The target was the ubiquitin-like protein from Momordica charantia, whose sequence here may cover only one domain.

Target sequence: MASSIPSYETSESISIGAVIKAVQALPDMDEDFILDACDFLQNPQNGEIFMALAPKLRKRWLLRNLPRPGQMKINFQTVCGKRFGLEVLASDTVEVVKAKIEGKEGYPPEKQRLFYGGVQLEGATTLAECRVTPGSELKIILPKCGGH

Starting binder sequence: SEEEEIEEMKKEAVYRISAAINFFKELAEDQGSKELLKYVERLEKYFNLGDVKELQRAVKRFEKELSKYPEEDRKDFELILEDFKKYAEILAL

Backbone model:
């Protein structure tokens, strides 16, 4: 009976390789989130909790506990008066933001011109570098249909 | 200090207004509109002179001229003018 006490040491998911494989097995995860999750899970306590969770709970647990510094909601306005919000990271590049806009609204990234405070944003710069803050109002200009 | 903060805000406003003027020139040229280009050049003139009151008046004249154009030709100007006007007010501080 005393020998039936489980050793929590054996429940430690000490293999970083196993943790990485488990993170990559999560459904519908973007690559940046996977990398951030791996960094967070390098802490042995976090890795142990993650590996002890049932696989179906792991994604939800990460979404609750993974520190996402710079996560914010920003707003876009089109010339037609349409407005929509987007969840972004301050570390996202403008190119990543354009990809997120495509996923939400369907506008091809190569046709998007993004503006903040009257300045067109460059694809390789981050939102932090552009001084975008939570709740910022950005503008998106799409080219006219180019029949000519 | 408060004066230093205002000067930093004005430096930012100068940068953003300059960028907007260049975008307006691009739009006017793409449309082949010599008339709109004249209004944009007036914005640039008063911006370069530092004459904020005349710049703001030039914005109003530009908006009035834009209202004569079809929505598809004026909407990009009007969208960016919203930001332009905010920064012009900062220059007036």
């Amino acid at each position: 009976m005393a020998s039936s006490i489980p050793s929590y040491e054996t429940s430690e998911s000490i293999s970083i390789g196993a943790v990485i494989k488990a993170v990559q097995a999560l459904p519908d995860m973007d690559e940046d989130f996977i990398l951030d999750a791996c960094d967070f899970l390098q802490n042995p306590q976090n890795g142990e909790i993650f590996m002890a969770l049932a696989p179906k709970l792991r994604k939800r647990w990460l979404l609750r506990n993974l520190p996402r510094p710079g996560q914010m909601k920003i707003n876009f306005q089109t010339v037609c008066g349409k407005r929509f919000g987007l969840e972004v990271l301050a570390s996202d590049t403008v190119e990543v933001v354009k990809a997120k806009i495509e996923g939400k609204e369907g506008y091809p990234p190569e046709k998007q011109r993004l503006f903040y405070g009257g300045v067109q944003l460059e694809g390789a710069t981050t939102l932090a570098e552009c001084r975008v803050t939570p709740g910022s109002e950005l503008k998106i200009i799409l080219p006219k249909c180019g029949g000519h | 200090s408060e004066e230093e903060e205002i000067e930093e805000m004005k430096k930012e406003a100068v940068y953003r207004i300059s960028a907007a003027i260049n975008f307006f020139k691009e739009l006017a040229e793409d449309q082949g509109s010599k008339e709109l280009l004249k209004y944009v050049e007036r914005l640039e003139k008063y911006f370069n002179l530092g004459d904020v009151k005349e710049l703001q008046r030039a914005v109003k004249r530009f908006e009035k001229e834009l209202s004569k154009y079809p929505e598809e030709d004026r909407k990009d100007f009007e969208l960016i003018l919203e930001d332009f006007k905010k920064y012009a007010e900062i220059l007036a501080l």

All structures and effects on binding reported here came from computation, and none was measured in an experiment.

The first trial made the replacement Phe23Asp in helix 1 of the binder, with the starting design as the reference. Phe23 had rested against the target's Arg113, Phe115 and Ile141, all on strands. Binding to the target after Phe23Asp was predicted to be greatly reduced, and the reference was kept. The variant could not be placed on the target with confidence. Aspartate might seem a natural partner for arginine, but this largely nonpolar patch probably needed the broad face of a ring, which a short, charged side chain could not supply.

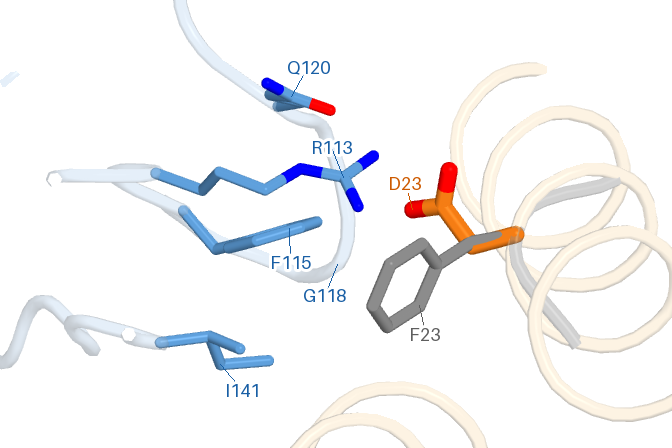
Phe23Asp laid onto the earlier design's pose near the target's Arg113, Phe115, Gly118, Gln120 and Ile141, with the old side chain gray, the new one orange and target residues blue. Throughout, dashed lines are the polar contacts of just the one model drawn; the description keeps to bonds found in a majority of the models.

The second trial tested Asp83Glu in binder helix 4. Asp83 had formed a salt bridge with the target's Lys139, lain against that lysine and Gly117, and made a hydrogen bond to the backbone of Gly118. With Asp83Glu present, the binder's hold on the target was expected to loosen sharply, so the replacement was dropped. No reliable binding arrangement emerged. Since the charge was unchanged, the likely problem was geometry: an extra methylene may have carried the carboxylate out of its niche between the lysine and the glycine loop.

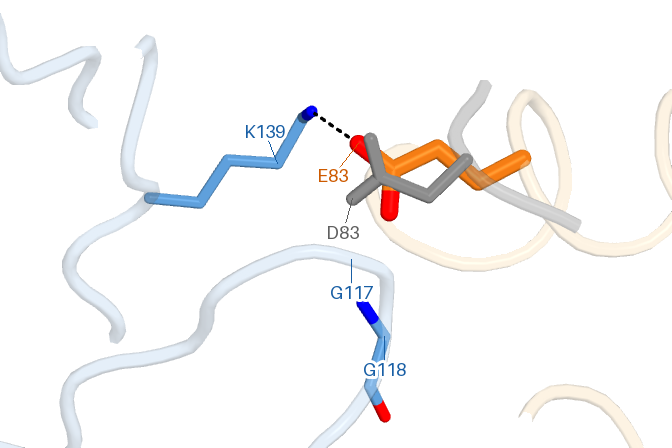
Asp83Glu beside the target's Gly117, Gly118 and Lys139.

The third trial made Tyr87Asn, further along binder helix 4, where the tyrosine had lain against Gly117 in a target loop. Introducing Tyr87Asn was predicted to lower binding, and the starting design remained the reference. Asn87 made no consistent contact with the target, and the binder adopted a different pose. Glycine leaves its backbone exposed for a flat ring to cover, so the tyrosine may have helped to fix the binder's orientation in a way the smaller asparagine could not.

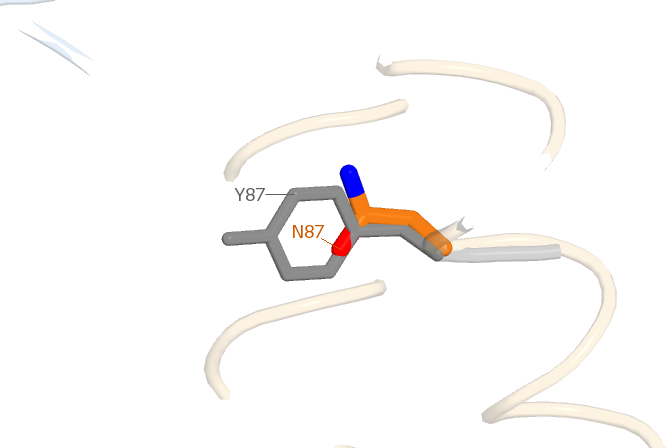
Tyr87Asn with the old binder laid onto the new pose, where no target residue is close enough to be drawn.

The fourth trial tested Phe23Leu, at the binder position that had touched the target's Arg113, Phe115 and Ile141. The variant's computed affinity fell far below that of the reference, and it was set aside. Its placement on the target was uncertain. Leucine preserved the nonpolar character, which suggested that hydrophobicity alone was insufficient. The size and flatness of phenylalanine, suited to lying against both aromatic and arginine side chains, probably mattered too.

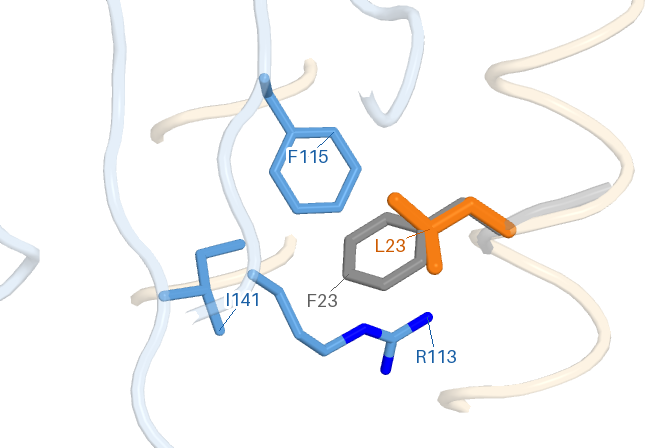
Phe23Leu laid onto the earlier design's pose near the target's Arg113, Phe115 and Ile141.

The fifth trial made Leu79Phe in binder helix 4. Leu79 had touched the target's Gln77, Val79, Lys139 and Ile141, with a backbone hydrogen bond to Lys139. Predicted binding after Leu79Phe was greatly improved, and this variant became the reference. Phe79 retained all those interactions and also reached the target's Thr78. The larger ring probably covered this stretch of strands and adjoining loop more fully. The gain came even though the binder's Asp83 lost its hydrogen bond to the target's Gly118 and its close packing with Lys139, while keeping the salt bridge.

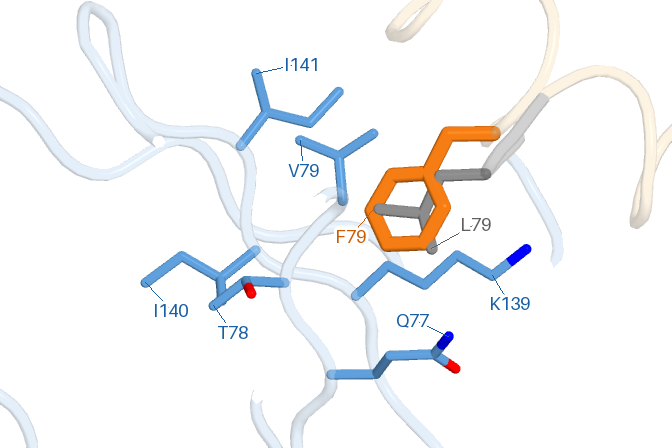
Leu79Phe among the target's Gln77, Thr78, Val79, Lys139, Ile140 and Ile141.

The sixth trial added Glu26Ser to the Leu79Phe reference. Glu26, in binder helix 1, had formed a salt bridge with the target's Arg113. With Glu26Ser in place, the binder's hold was predicted to weaken greatly, and the replacement was discarded. Ser26 had no lasting contact with the target. Short and uncharged, it presumably could not stand in for a carboxylate extended toward the arginine.

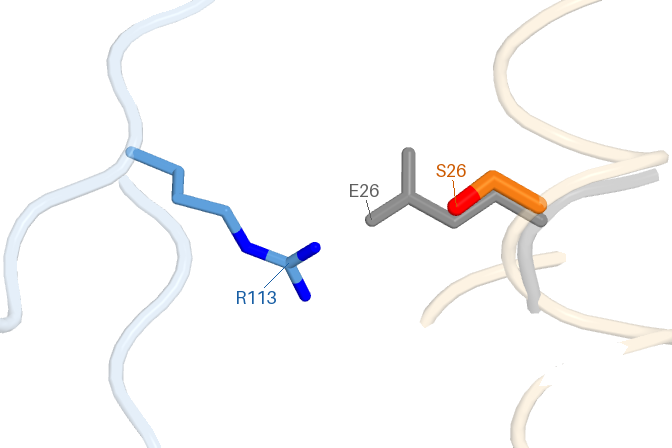
Glu26Ser near the target's Arg113.

The seventh trial tested Asp76Glu in binder helix 4, where the aspartate had touched the target's Ile141. Introducing Asp76Glu was expected to leave binding about the same, and the reference did not change. Glu76 touched Ile141 as well. This contact involved no salt bridge or hydrogen bond requiring exact placement of the carboxylate, which may explain why either length was tolerated.

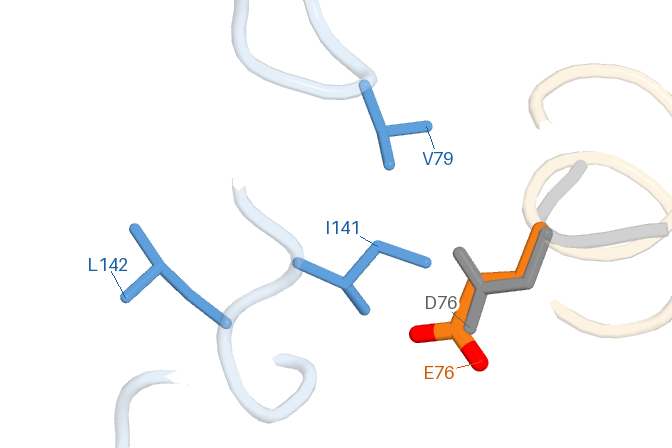
Asp76Glu near the target's Val79, Ile141 and Leu142.

The eighth trial revisited Phe23Leu, now in a binder carrying Phe79. The ring at position 23 had still been lying against the target's Arg113, Phe115 and Ile141. The variant's predicted affinity was far lower than that of the reference, which was retained. Once again, no dependable pose was found. The added ring in helix 4 apparently could not compensate for losing the one in helix 1, although both bordered the target's Ile141.

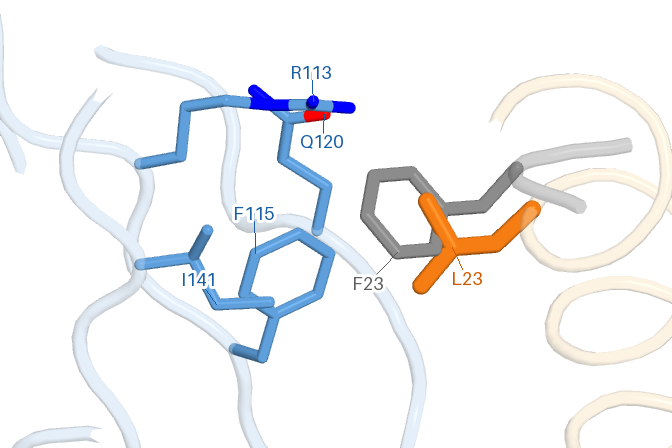
Phe23Leu near the target's Arg113, Phe115, Gln120 and Ile141.

The ninth trial made Glu26Asp, at the binder residue that had been paired with the target's Arg113. Binding after Glu26Asp was computed to be reduced, so glutamate stayed. Asp26 kept the negative charge but formed no stable contact with the target, probably because it was a methylene too short. The penalty was milder than with serine, which would fit some residual attraction to the arginine, but only glutamate combined the charge with enough reach.

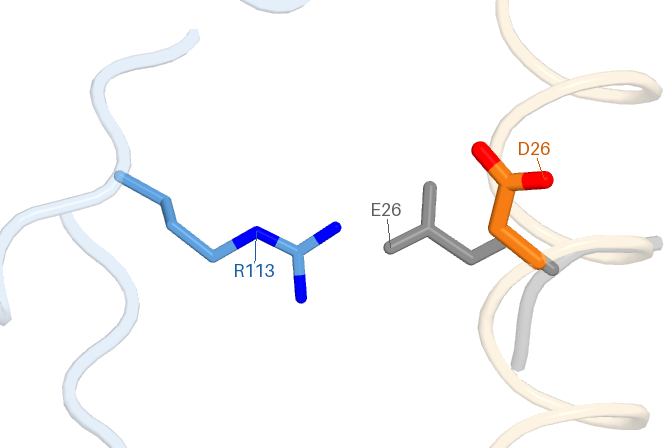
Glu26Asp near the target's Arg113.

The tenth trial tested Tyr15Arg in binder helix 1. Tyr15 had leaned on Val119, in the same target loop as Gly117 and Gly118. With Tyr15Arg present, the binder's hold was expected to slacken greatly, and the variant was not carried forward. Arg15 did not settle against any target residue. A flexible, charged side chain was probably a poor cover for valine, and repulsion from the target's nearby Arg131 may have added to the cost.

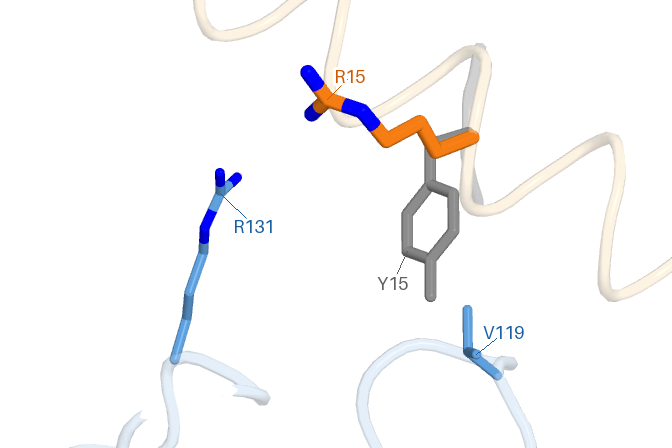
Tyr15Arg near the target's Val119 and Arg131.

The eleventh trial made Glu12Gln in binder helix 1. Glu12 had formed a salt bridge with the target's loop residue Arg131 in the starting design, but only grazed it in the current reference. Introducing Glu12Gln was predicted to lower binding, and the reference stood. Gln12 lay against Arg131, and the binder's Glu8 gained a salt bridge to that arginine. These added contacts did not explain the decline. One possibility was that a negative charge at position 12 had been useful even without a close pairing.

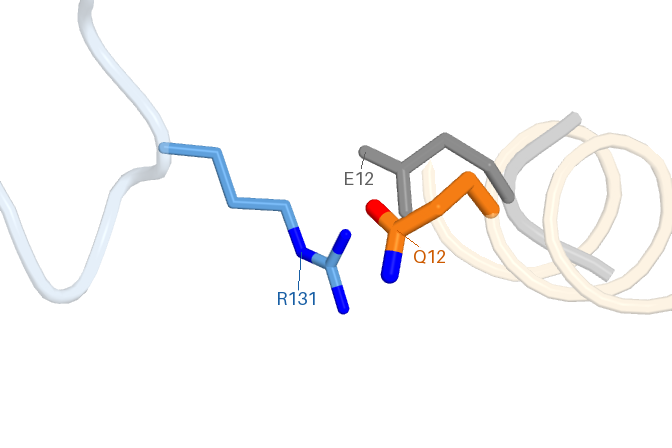
Glu12Gln beside the target's Arg131.

The twelfth trial tested Ala19Gly in binder helix 1, where the alanine's methyl group had touched the target's Val119. The variant's predicted affinity increased relative to the reference, and the binder carrying Ala19Gly/Leu79Phe took over that role. Gly19 only brushed the target's Gly118 and Val119, so its own contacts did not account for the gain. Glycine usually destabilizes a helix, but removing the methyl group may have let this one settle closer to the target's loop. In keeping with that idea, the neighbouring binder residue Ala20 shared a backbone-to-backbone hydrogen bond with the target's Gly118 in this design.

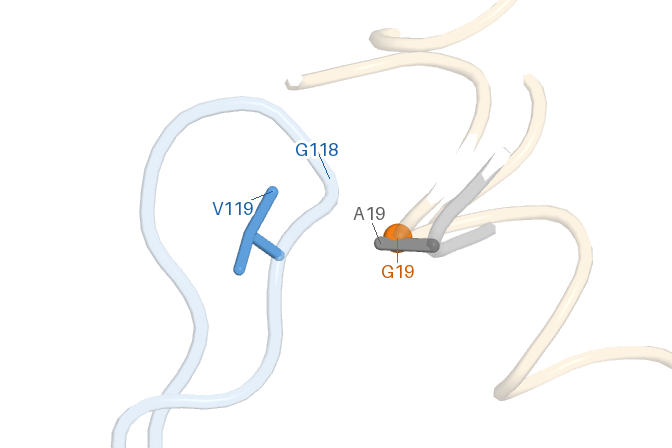
Ala19Gly beside the target's Gly118 and Val119.

The thirteenth trial added Ile80Val to the Ala19Gly/Leu79Phe reference. Ile80, in binder helix 4, had nestled against the target's Phe115, Gly118 and Ile141. Modelled binding after Ile80Val was greatly reduced, and isoleucine was retained. Val80 still touched Phe115 and Gly118 but no longer reached Ile141. Removing just one carbon probably left a gap in the nonpolar centre of the interface, beside the target residues that the binder's Phe23 also covered.

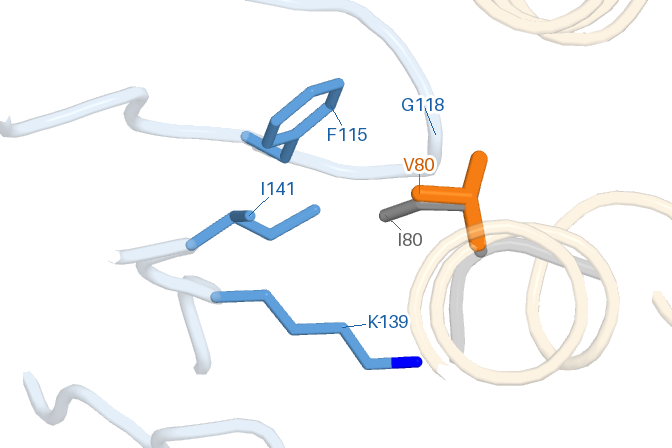
Ile80Val among the target's Phe115, Gly118, Lys139 and Ile141.

The fourteenth trial made Asp83Gly in binder helix 4. In this reference, Asp83 had lain against the target's Gly117 and Gly118 and formed a salt bridge with Lys139. With Asp83Gly present, the binder's hold was predicted to loosen severely, and the replacement was rejected. The variant had no well-defined position on the target. Glycine removed the carboxylate and may also have made the helix less stable. Together with the earlier glutamate result, this suggested that the site needed a negative charge held at aspartate's particular length.

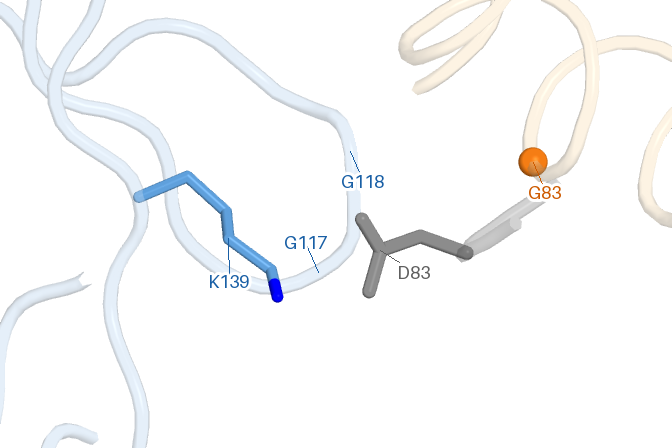
Asp83Gly beside the target's Gly117, Gly118 and Lys139.

The fifteenth trial tested Glu12Phe in binder helix 1. In the current reference, Glu12 had again formed a salt bridge with the target's Arg131. Introducing Glu12Phe was expected to lower binding greatly, so the reference was left as it was. No trustworthy arrangement of the complex was obtained. Aromatic rings can stack against arginine, but this position seemed to prefer an acid. Both neutral replacements had fared worse than glutamate, with the bulky, nonpolar one losing more against its reference.

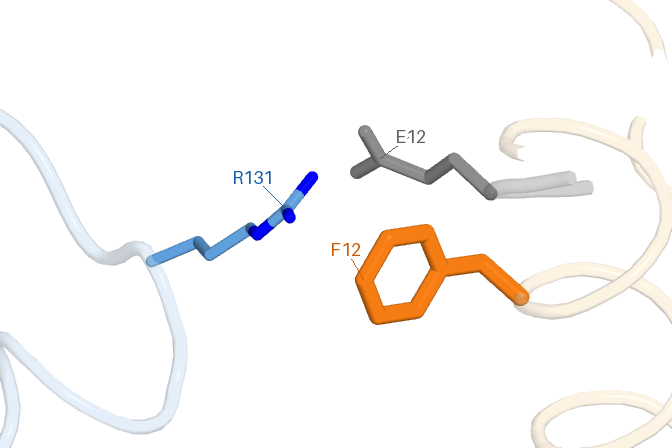
Glu12Phe near the target's Arg131.

The sixteenth trial made Phe79Asn in binder helix 4. Phe79 had spanned the target's Gln77, Thr78, Val79, Lys139 and Ile141, with a backbone hydrogen bond to Lys139. The variant's computed affinity dropped far below that of the reference, and phenylalanine was kept. Where the variant would sit on the target was unclear. Asparagine has the same backbone, so the likely loss was side-chain coverage. The results at this position fitted a preference for a large nonpolar surface, which leucine supplied in part and phenylalanine more fully.

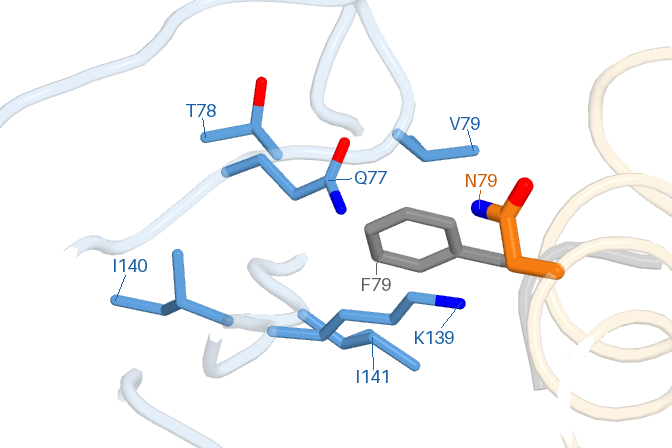
Phe79Asn laid onto the earlier design's pose near the target's Gln77, Thr78, Val79, Lys139, Ile140 and Ile141.

The best design overall carried Ala19Gly/Leu79Phe. It was predicted to bind far better than the starting design, and its interface was modelled with confidence.

Final binder sequence: SEEEEIEEMKKEAVYRISGAINFFKELAEDQGSKELLKYVERLEKYFNLGDVKELQRAVKRFEKELSKYPEEDRKDFEFILEDFKKYAEILAL

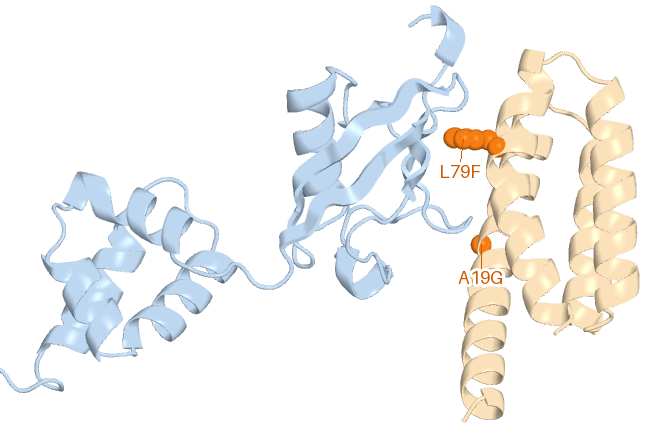
The whole final complex, with the target pale blue, the binder pale orange and the side chains that differ from the start shown as orange spheres.

The predictions favored a binder whose helices 1 and 4 covered the target's strands with large, closely fitted nonpolar side chains. These were Phe23 over the target's Arg113, Phe115 and Ile141, Ile80 against Phe115 and Ile141, and Phe79 across the surface from Gln77 to Ile141. Along the target's loop from Tyr116 to Val119, the preferred binder residues were Tyr15 on Val119, Tyr87 on Gly117 and a glycine at position 19. The binder's Arg16 also hydrogen-bonded to this loop's backbone, although it was never varied.

Around that centre, the predictions favored acids matched to the target's basic residues: the binder's Glu12 for Arg131, Glu26 for Arg113 and Asp83 for Lys139. The binder's Glu82 also paired with Lys139 but went untested, and position 76 accepted either acid. The changes to avoid were smaller side chains at binder positions 23, 79 and 80, polar or charged substitutes for the interface rings, loss of the negative charge at 12, 26 or 83, and swaps between aspartate and glutamate at 26 or 83, where length appeared to matter along with charge.